A tyrosine, flanked in sequence by leucine and serine, stood out in a surface loop of the target, the heme ABC exporter ATP-binding protein CcmA from Eisenbacteria bacterium. The site examined here took in this loop and the helices around it, and the binder was a helical miniprotein of 64 residues.

Target sequence: MSLGRGRADSPAVILRADAVRKRFDERTVLAGASLTLSPGDVVFLSGANGSGKTTFARILATLLPPDDGEVLLDDEPVGEHRRAARRAIGFATHQPLLYSGLTPLENLEFFGRLAAVAGAAATASALLERFGLTAFANTPLATFSRGMLQRVVLSRALLGNPRVLILDEPYAGLDTEGVSALNAIIGECRARGAATLLIGHDRDRAAGVTTRAARLDRGRIEAE

Starting binder sequence: GPRKYLDELLKLLKENPDDPKLQFKYLVDVFWEFYIENSEDNSEEAQEIEKGFYQAFKNITKKL

Structure prediction before any mutation:
């Protein structure tokens, strides 16, 4: 019997969605979606196109408020602690949301400084190297392919060493080397106790890093 | 639209010309309001406003 394990009984949930609901006009998109992310989780969330996966990701990332239910970071509502939540959560969206007139380094340094990331320039350079973009680090994003933009978006999501990663279709536009780089980084984040939510259609690309799976169907999330 | 956020920032900077730490705090807060409201706006106007935030960032951090 381990006497020092009393703290292991404490909740280790980093992020919790509790019965999240969202409706647009007359269409219910989320009808009580629940999910927990604990240290070391890498959850693959599947579902049909239009099932609400992107809406759910945005709610978790504090980019869209729910109509009902709640999202909790360390048992505190994200809606009342948005600054702390945004520092803890790395988000890669389907749409890049990057400054296309700036270079990858300028984008990453800007967001890193806003998030108070120490050594943001060095971290940005290292991430761009991991994604094979060193040669383009000083080239404006306006000329980048979809796959190159995706690599910059992923780099931004990782820049602050987040405790929670929410990655919406992160493999889209990536070649084999990009997929390998992302999966290696997810594995490293998991080893540090971070949690990752991967949203997409192709579980095979995530198979080596996924710890469990779930499906969004009819506005609810079920374990697989 | 998106221009109101940059206008608000520039007003706050003018009101606090000798306090770059406070200016940086305002940059962070106003930028997040802009970013959340315009997170899916890829228009030329939104991109121009983003460049304005970047320029303010460069100017403020030079003073820190």
């Amino acid at each position: 019997m381990s006497l020092g394990r009393g703290r292991a009984d404490s909740p280790a949930v980093i992020l919790r969605a509790d019965a999240v609901r969202k409706r647009f006009d007359e269409r219910t998109v989320l009808a009580g979606a629940s999910l927990t992310l604990s240290p070391g989780d890498v959850v693959f969330l599947s579902g049909a196109n239009g099932s609400g996966k992107t809406t759910f990701a945005r709610i978790l990332a504090t980019l869209l408020p729910p109509d009902d239910g709640e999202v909790l970071l360390d048992d505190e509502p994200v809606g009342e602690h948005r600054r702390a939540a945004r520092r803890a959560i790395g988000f890669a969206t389907h749409q890049p949301l990057l400054y296309s007139g700036l270079t990858p380094l300028e984008n990453l340094e800007f967001f890193g400084r806003l998030a108070a990331v120490a050594g943001a320039a060095a971290t940005a350079s290292a991430l761009l190297e991991r994604f094979g973009l060193t040669a383009f680090a000083n080239t404006p994003l306006a000329t980048f392919s979809r796959g190159m933009l995706q690599r910059v978006v992923l780099s931004r999501a990782l820049l602050g060493n987040p405790r929670v990663l929410i990655l919406d279709e992160p493999y889209a536009g990536l070649d084999t080397e990009g997929v390998s780089a992302l999966n290696a980084i997810i594995g490293e984040c998991r080893a540090r106790g971070a949690a990752t939510l991967l949203i997409g259609h192709d579980r095979d690309r995530a198979a080596g890093v996924t710890t469990r799976a779930a499906r969004l169907d009819r506005g609810r999330i079920e374990a697989e | 639209g998106p221009r109101k956020y940059l206008d608000e920032l520039l007003k706050l900077l003018k009101e606090n010309p000798d306090d770059p730490k406070l200016q940086f705090k305002y940059l962070v807060d106003v930028f997040w309001e802009f970013y959340i409201e315009n997170s899916e706006d890829n228009s030329e106007e939104a991109q121009e406003i983003e460049k304005g935030f970047y320029q303010a960032f460069k100017n403020i951090t030079k003073k820190l």

All structures and outcomes below were computed predictions, and real binding may differ. Each variant was made from the best design so far and compared with it, beginning with the starting design, which could not be placed on the target with confidence.

For binding to the target, W32Y/S39Y was predicted to be detrimental. It exchanged one aromatic residue for another in the binder's second helix and replaced a small serine with a bulky ring in the following loop. Neither design had a reliable placement, so no contact explained the decline, and the two edits could not be judged separately.

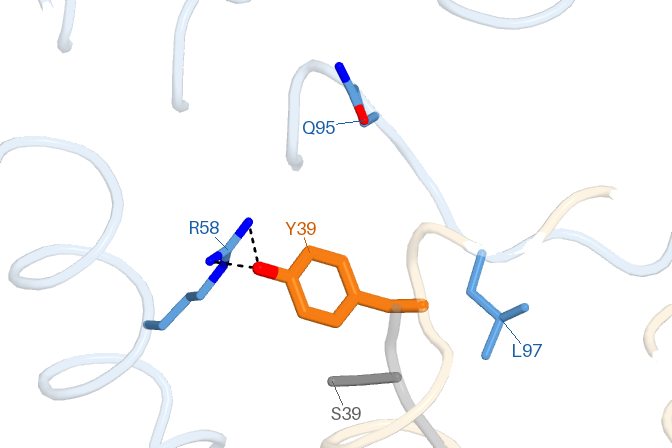
S39Y near target Arg58, Gln95 and Leu97, with the old side chain in gray, the new one in orange and the target's residues in blue. These views use one predicted model apiece and draw its polar contacts as dashes; only those that persist from model to model count as bonds in the text.

What T61Q produced was weaker predicted binding. In the binder's third helix, a short, branched threonine gave way to a longer glutamine. Glutamine generally suits a helix better, but the binder's position remained uncertain, and the result had no evident structural cause.

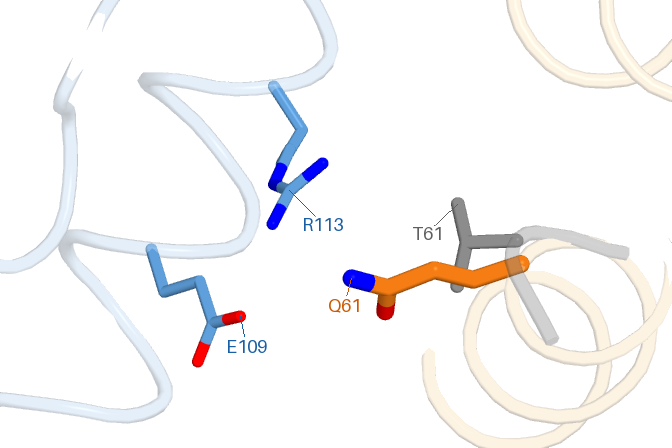
T61Q near target Glu109 and Arg113.

With F24E/Q47S, predicted binding worsened. The first edit put a negative charge in place of a hydrophobic ring in the second helix, and the other shortened a polar side chain in the third. With no settled complex to inspect, neither could be singled out.

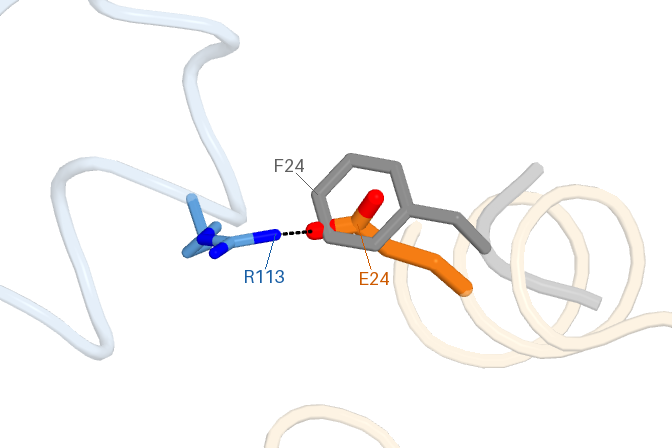
F24E near target Arg113.

The next edit was F31A, and the binder's modelled hold on the target became looser. Alanine left only a methyl group where the second helix had carried a phenylalanine. Lost hydrophobic surface was a plausible cause, although neither design offered trustworthy contacts. The starting design was retained.

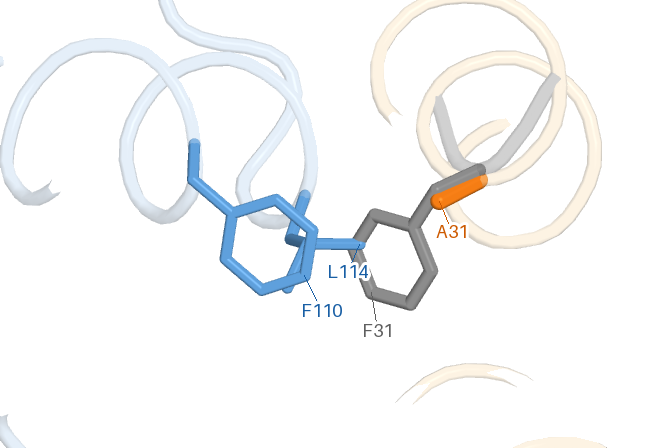
F31A near target Phe110 and Leu114, with the old binder laid onto the new pose.

Once W32E was introduced, the design was predicted to be a far tighter binder. With tryptophan at this position in the second helix, it had lacked a defined binding mode. Now it had one, in which binder Glu32 lay against target Arg83 and Arg86 and formed salt bridges with both.

Three residues apart in a helix, these arginines presented their positive charges on the same side. A glutamate can pair its carboxylate with such groups while resting its methylenes against their long side chains. The complementary charge, which tryptophan lacked, probably fixed the binder's orientation. W32E was carried forward.

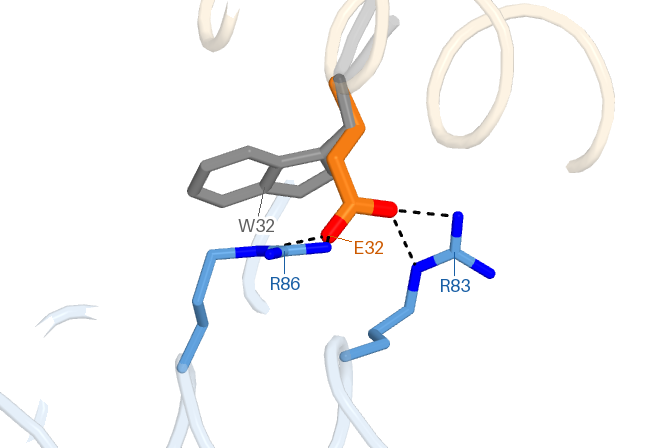
W32E beside target Arg83 and Arg86.

Carrying L27H, the modelled complex appeared far less stable than that of the best design so far. Binder Leu27, in the second helix, had rested against target Leu114, and with histidine there the binder could no longer be reliably positioned. A flat, polar imidazole was presumably a poor substitute in a contact between two aliphatic side chains.

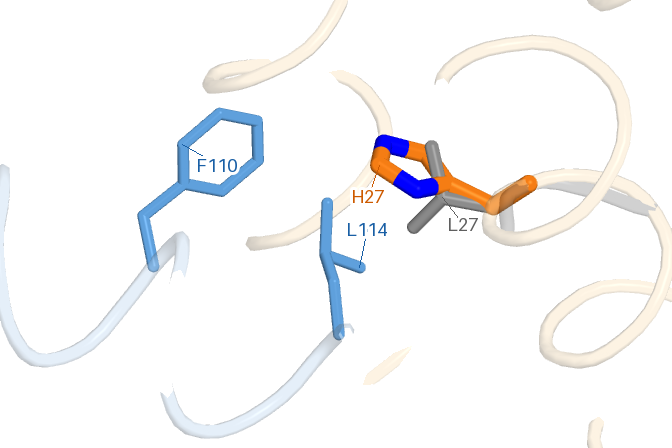
L27H near target Phe110 and Leu114, with the variant laid onto the earlier design's pose.

For binding to the target, S39L was computed to be beneficial. Ser39, in the binder's loop, had made a backbone-to-backbone hydrogen bond with target Leu97. Leucine kept that bond and added packing against target Phe91 and Thr93. The gain likely came from burying nonpolar surface that serine was too small to cover, at no cost to the main-chain pairing. S39L joined W32E in the best design so far.

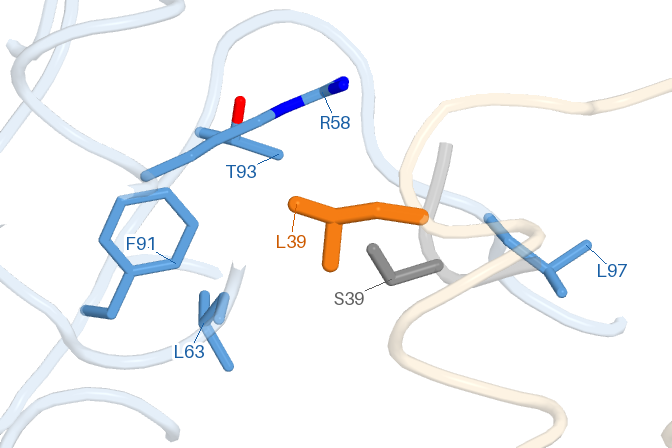
S39L among target Arg58, Leu63, Phe91, Thr93 and Leu97.

What E32S produced was much weaker predicted binding. Binder Glu32 had packed against target Arg83 and paired with both Arg83 and Arg86. Serine, though polar, was short and uncharged, and the variant had no dependable placement. Polarity alone seemed insufficient opposite the arginines.

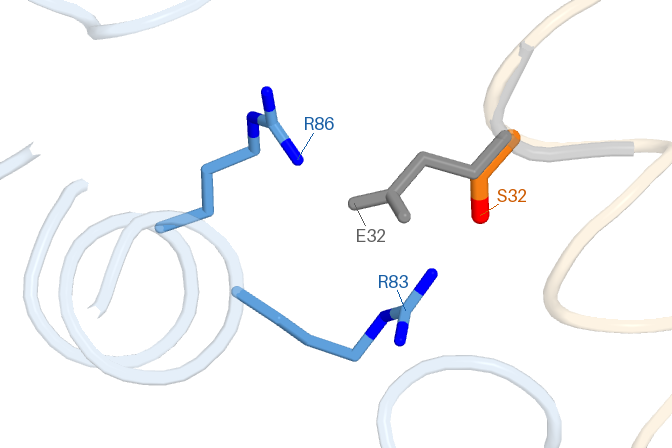
E32S near target Arg83 and Arg86, with the variant superimposed on the earlier design's pose.

With E40D, predicted binding worsened. In the binder's loop, aspartate preserved glutamate's salt bridge to target Arg58 and its hydrogen bond to Thr93, but no longer packed against that threonine. Nearby, binder Asn42 lost its hydrogen bonds to the backbone of target Pro96 and Leu98. Reaching the same partners with one methylene fewer may have pulled the loop out of position, and Glu40 was kept.

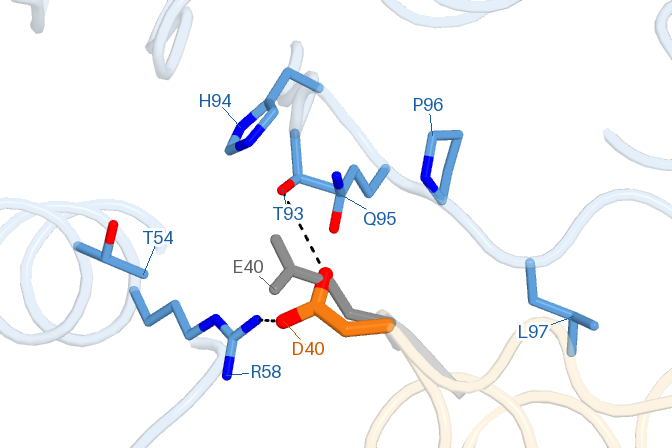
E40D with target Arg58, Thr93, His94, Pro96 and their neighbors.

When the edit was L27Y, the binder's expected hold on the target became much looser. Tyrosine maintained leucine's contact with target Leu114 and also reached Phe110. Other contacts appeared too: binder Phe24 met target Arg113, while binder Glu50 made a backbone hydrogen bond to target Tyr99 and binder Tyr54 packed against the same residue.

However, binder Tyr35 parted from target Phe111, and binder Leu39 lost both its packing against target Thr93 and its backbone bond with Leu97. The larger ring apparently shifted the binder, trading valuable contacts for less useful ones. Together with L27H, this suggested that leucine's aliphatic shape fitted here better than a polar aromatic ring.

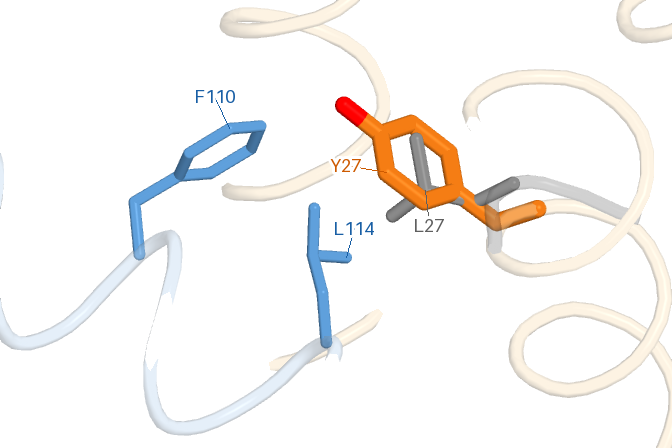
L27Y beside target Phe110 and Leu114.

Once F31V/T61Q was introduced, the design was predicted to be a far weaker binder, with no clear seat on the target. Binder Phe31 had nestled against target Phe110, Phe111 and Leu114, whereas binder Thr61 had only grazed target Arg113. A small valine would be unlikely to span that hydrophobic patch, making F31V the stronger suspect. It was not tested alone, however, and T61Q had already been unfavorable in the starting design.

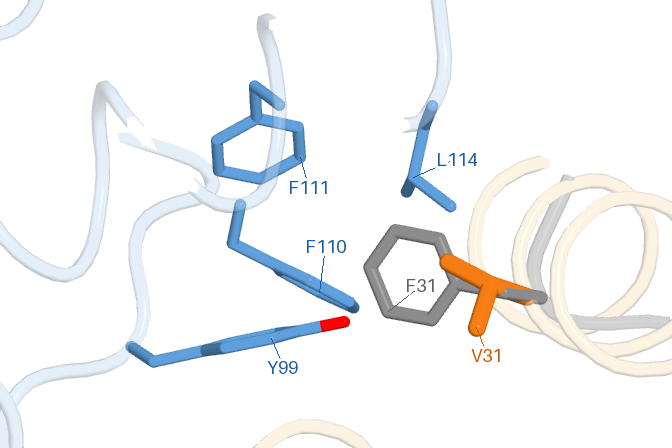
F31V near target Tyr99, Phe110, Phe111 and Leu114.

Carrying E32M, the computed complex appeared much less stable than that of the best design so far, and its geometry became uncertain. Methionine had roughly the reach of glutamate but could not reproduce its salt bridges with target Arg83 and Arg86. Since small, long and aromatic neutral residues had all fared poorly at binder position 32, negative charge was the likeliest requirement.

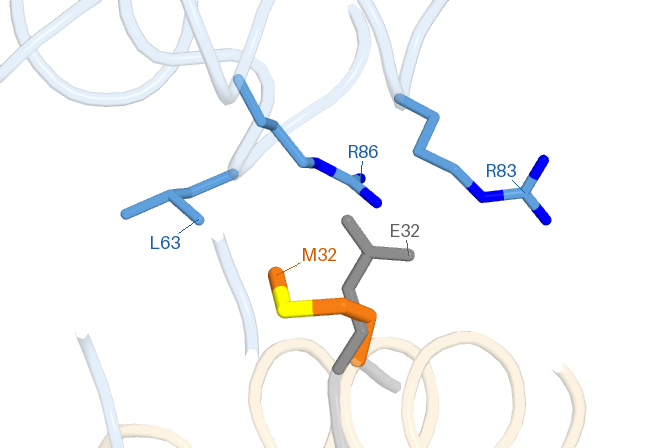
E32M near target Leu63, Arg83 and Arg86.

For binding to the target, L39P was predicted to be strongly detrimental. Binder Leu39 had combined packing against target Phe91 and Thr93 with a main-chain hydrogen bond to Leu97, and no convincing arrangement survived its replacement. Proline has no amide hydrogen to donate and restricts backbone rotation, so it may have disrupted the pairing of the two loops as well as the packing.

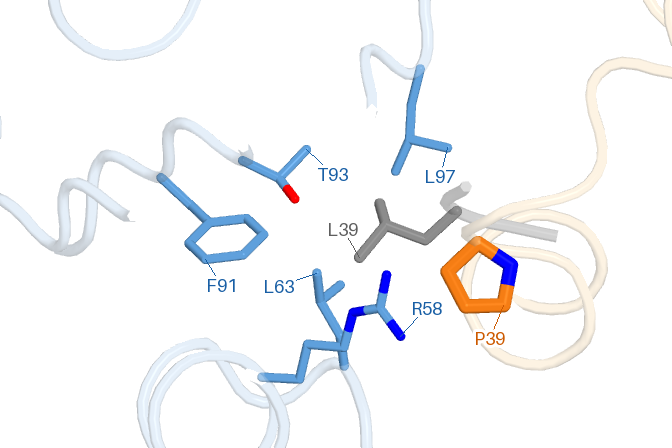
L39P near target Arg58, Leu63, Phe91, Thr93 and Leu97.

What F24M produced was far weaker modelled binding. Phe24, in the binder's second helix, had leaned on target Leu114, whereas the methionine variant could not be located with any certainty. Both side chains were hydrophobic, which suggested that the rigid, flat shape of the ring also mattered.

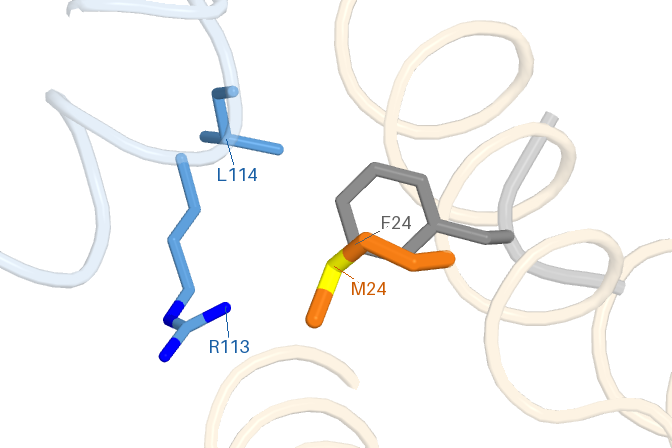
F24M near target Arg113 and Leu114.

With Q47L, predicted binding worsened sharply. From the third helix, binder Gln47 had packed against target Leu98 and Tyr99, the loop's tyrosine, and formed hydrogen bonds with both the backbone and the side chain of Ser100. Leucine offered similar bulk without the amide, and the binding mode became doubtful. This stretch of the target probably needed a hydrogen-bonding partner despite its hydrophobic residues.

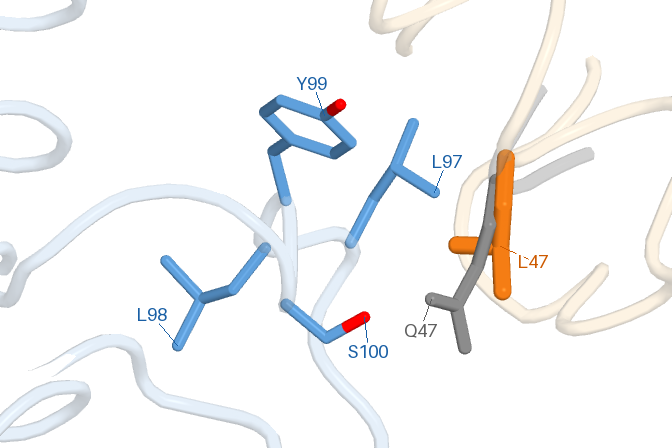
Q47L near target Leu97, Leu98, Tyr99 and Ser100.

The next edit was F24W, and the binder's predicted hold became far looser. Tryptophan retained phenylalanine's contact with target Leu114 and added one with Arg113, while binder Leu39 lost its packing against target Thr93. These modest changes did not readily explain so large a decline. The bulkier indole may have nudged the helix, in keeping with a position sensitive to shape.

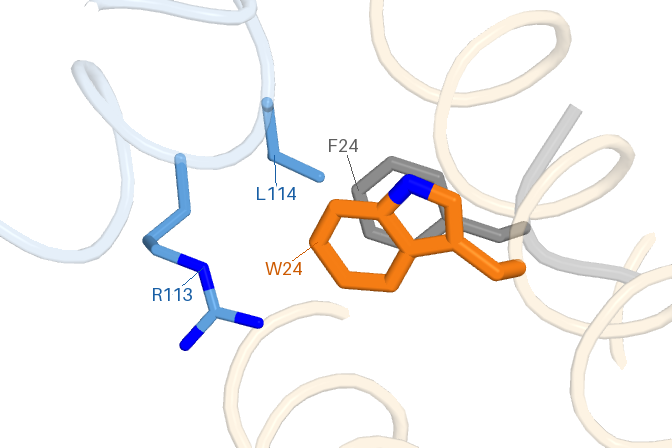
F24W beside target Arg113 and Leu114.

Once E50M/F57Y was introduced, the design was predicted to be a tighter binder. Both edits lay in the third helix. Binder Glu50 had packed against target Tyr99, and methionine extended that contact to Leu97. Binder Tyr57 lay against target Phe110 and Arg113, as phenylalanine had. Elsewhere, binder Gln47 gained a hydrogen bond to the backbone of target Leu98, and binder Tyr54 exchanged contact with target Glu106 for Tyr99, although binder Asn42 lost its bonds to the backbone of target Pro96 and Leu98.

A flexible, nonpolar methionine plausibly suited the leucine and tyrosine surface better than a carboxylate did, but no variant separated its effect from that of F57Y. Both edits were kept.

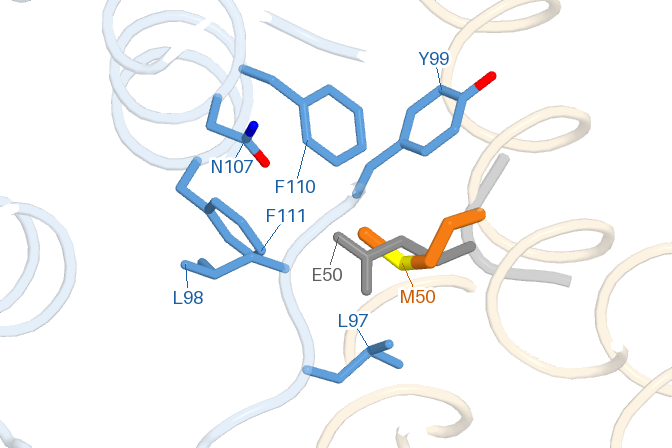
E50M among target Leu97, Leu98, Tyr99, Asn107, Phe110 and Phe111.

The best design overall thus carried W32E/S39L/E50M/F57Y. It had a confidently modelled interface and was predicted to bind far better than the starting design.

Final binder sequence: GPRKYLDELLKLLKENPDDPKLQFKYLVDVFEEFYIENLEDNSEEAQEIMKGFYQAYKNITKKL

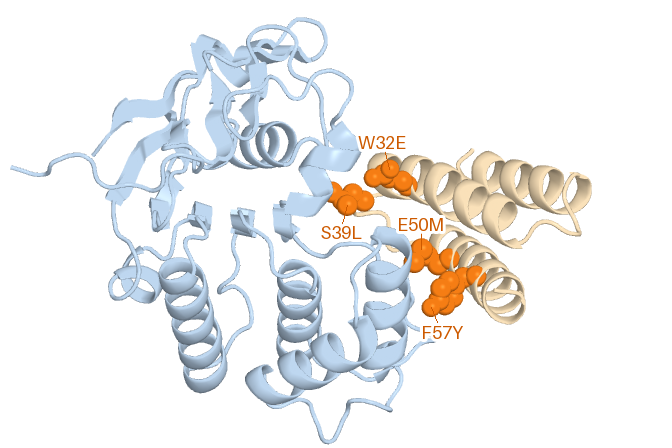
The whole final complex, with the target in pale blue, the binder in pale orange and the side chains that differ from the start as orange spheres.

Above all, the predictions favored a glutamate at binder position 32, facing target Arg83 and Arg86, where no neutral residue tried was an adequate substitute. In the final complex, binder Asp29 also paired with target Arg83, and binder Glu40, preferred over the shorter aspartate, paired with target Arg58. The target's hydrophobic patch of Phe110, Phe111 and Leu114 was best served by phenylalanines at binder positions 24 and 31 and leucine at 27.

Along the target's loop, the predictions favored leucine at binder position 39, with its backbone bonded to target Leu97, and a hydrogen-bonding glutamine at 47, opposite target Ser100. Methionine at 50 and tyrosine at 57 were favored as a pair. The changes to avoid were removing the charge at 32, placing proline at 39, making 47 nonpolar, shrinking 31, putting a polar ring at 27, and making 24 either more flexible or bulkier. At 24 and 27, larger side chains touched more of the target yet weakened predicted binding, so fit appeared to matter more than added contact.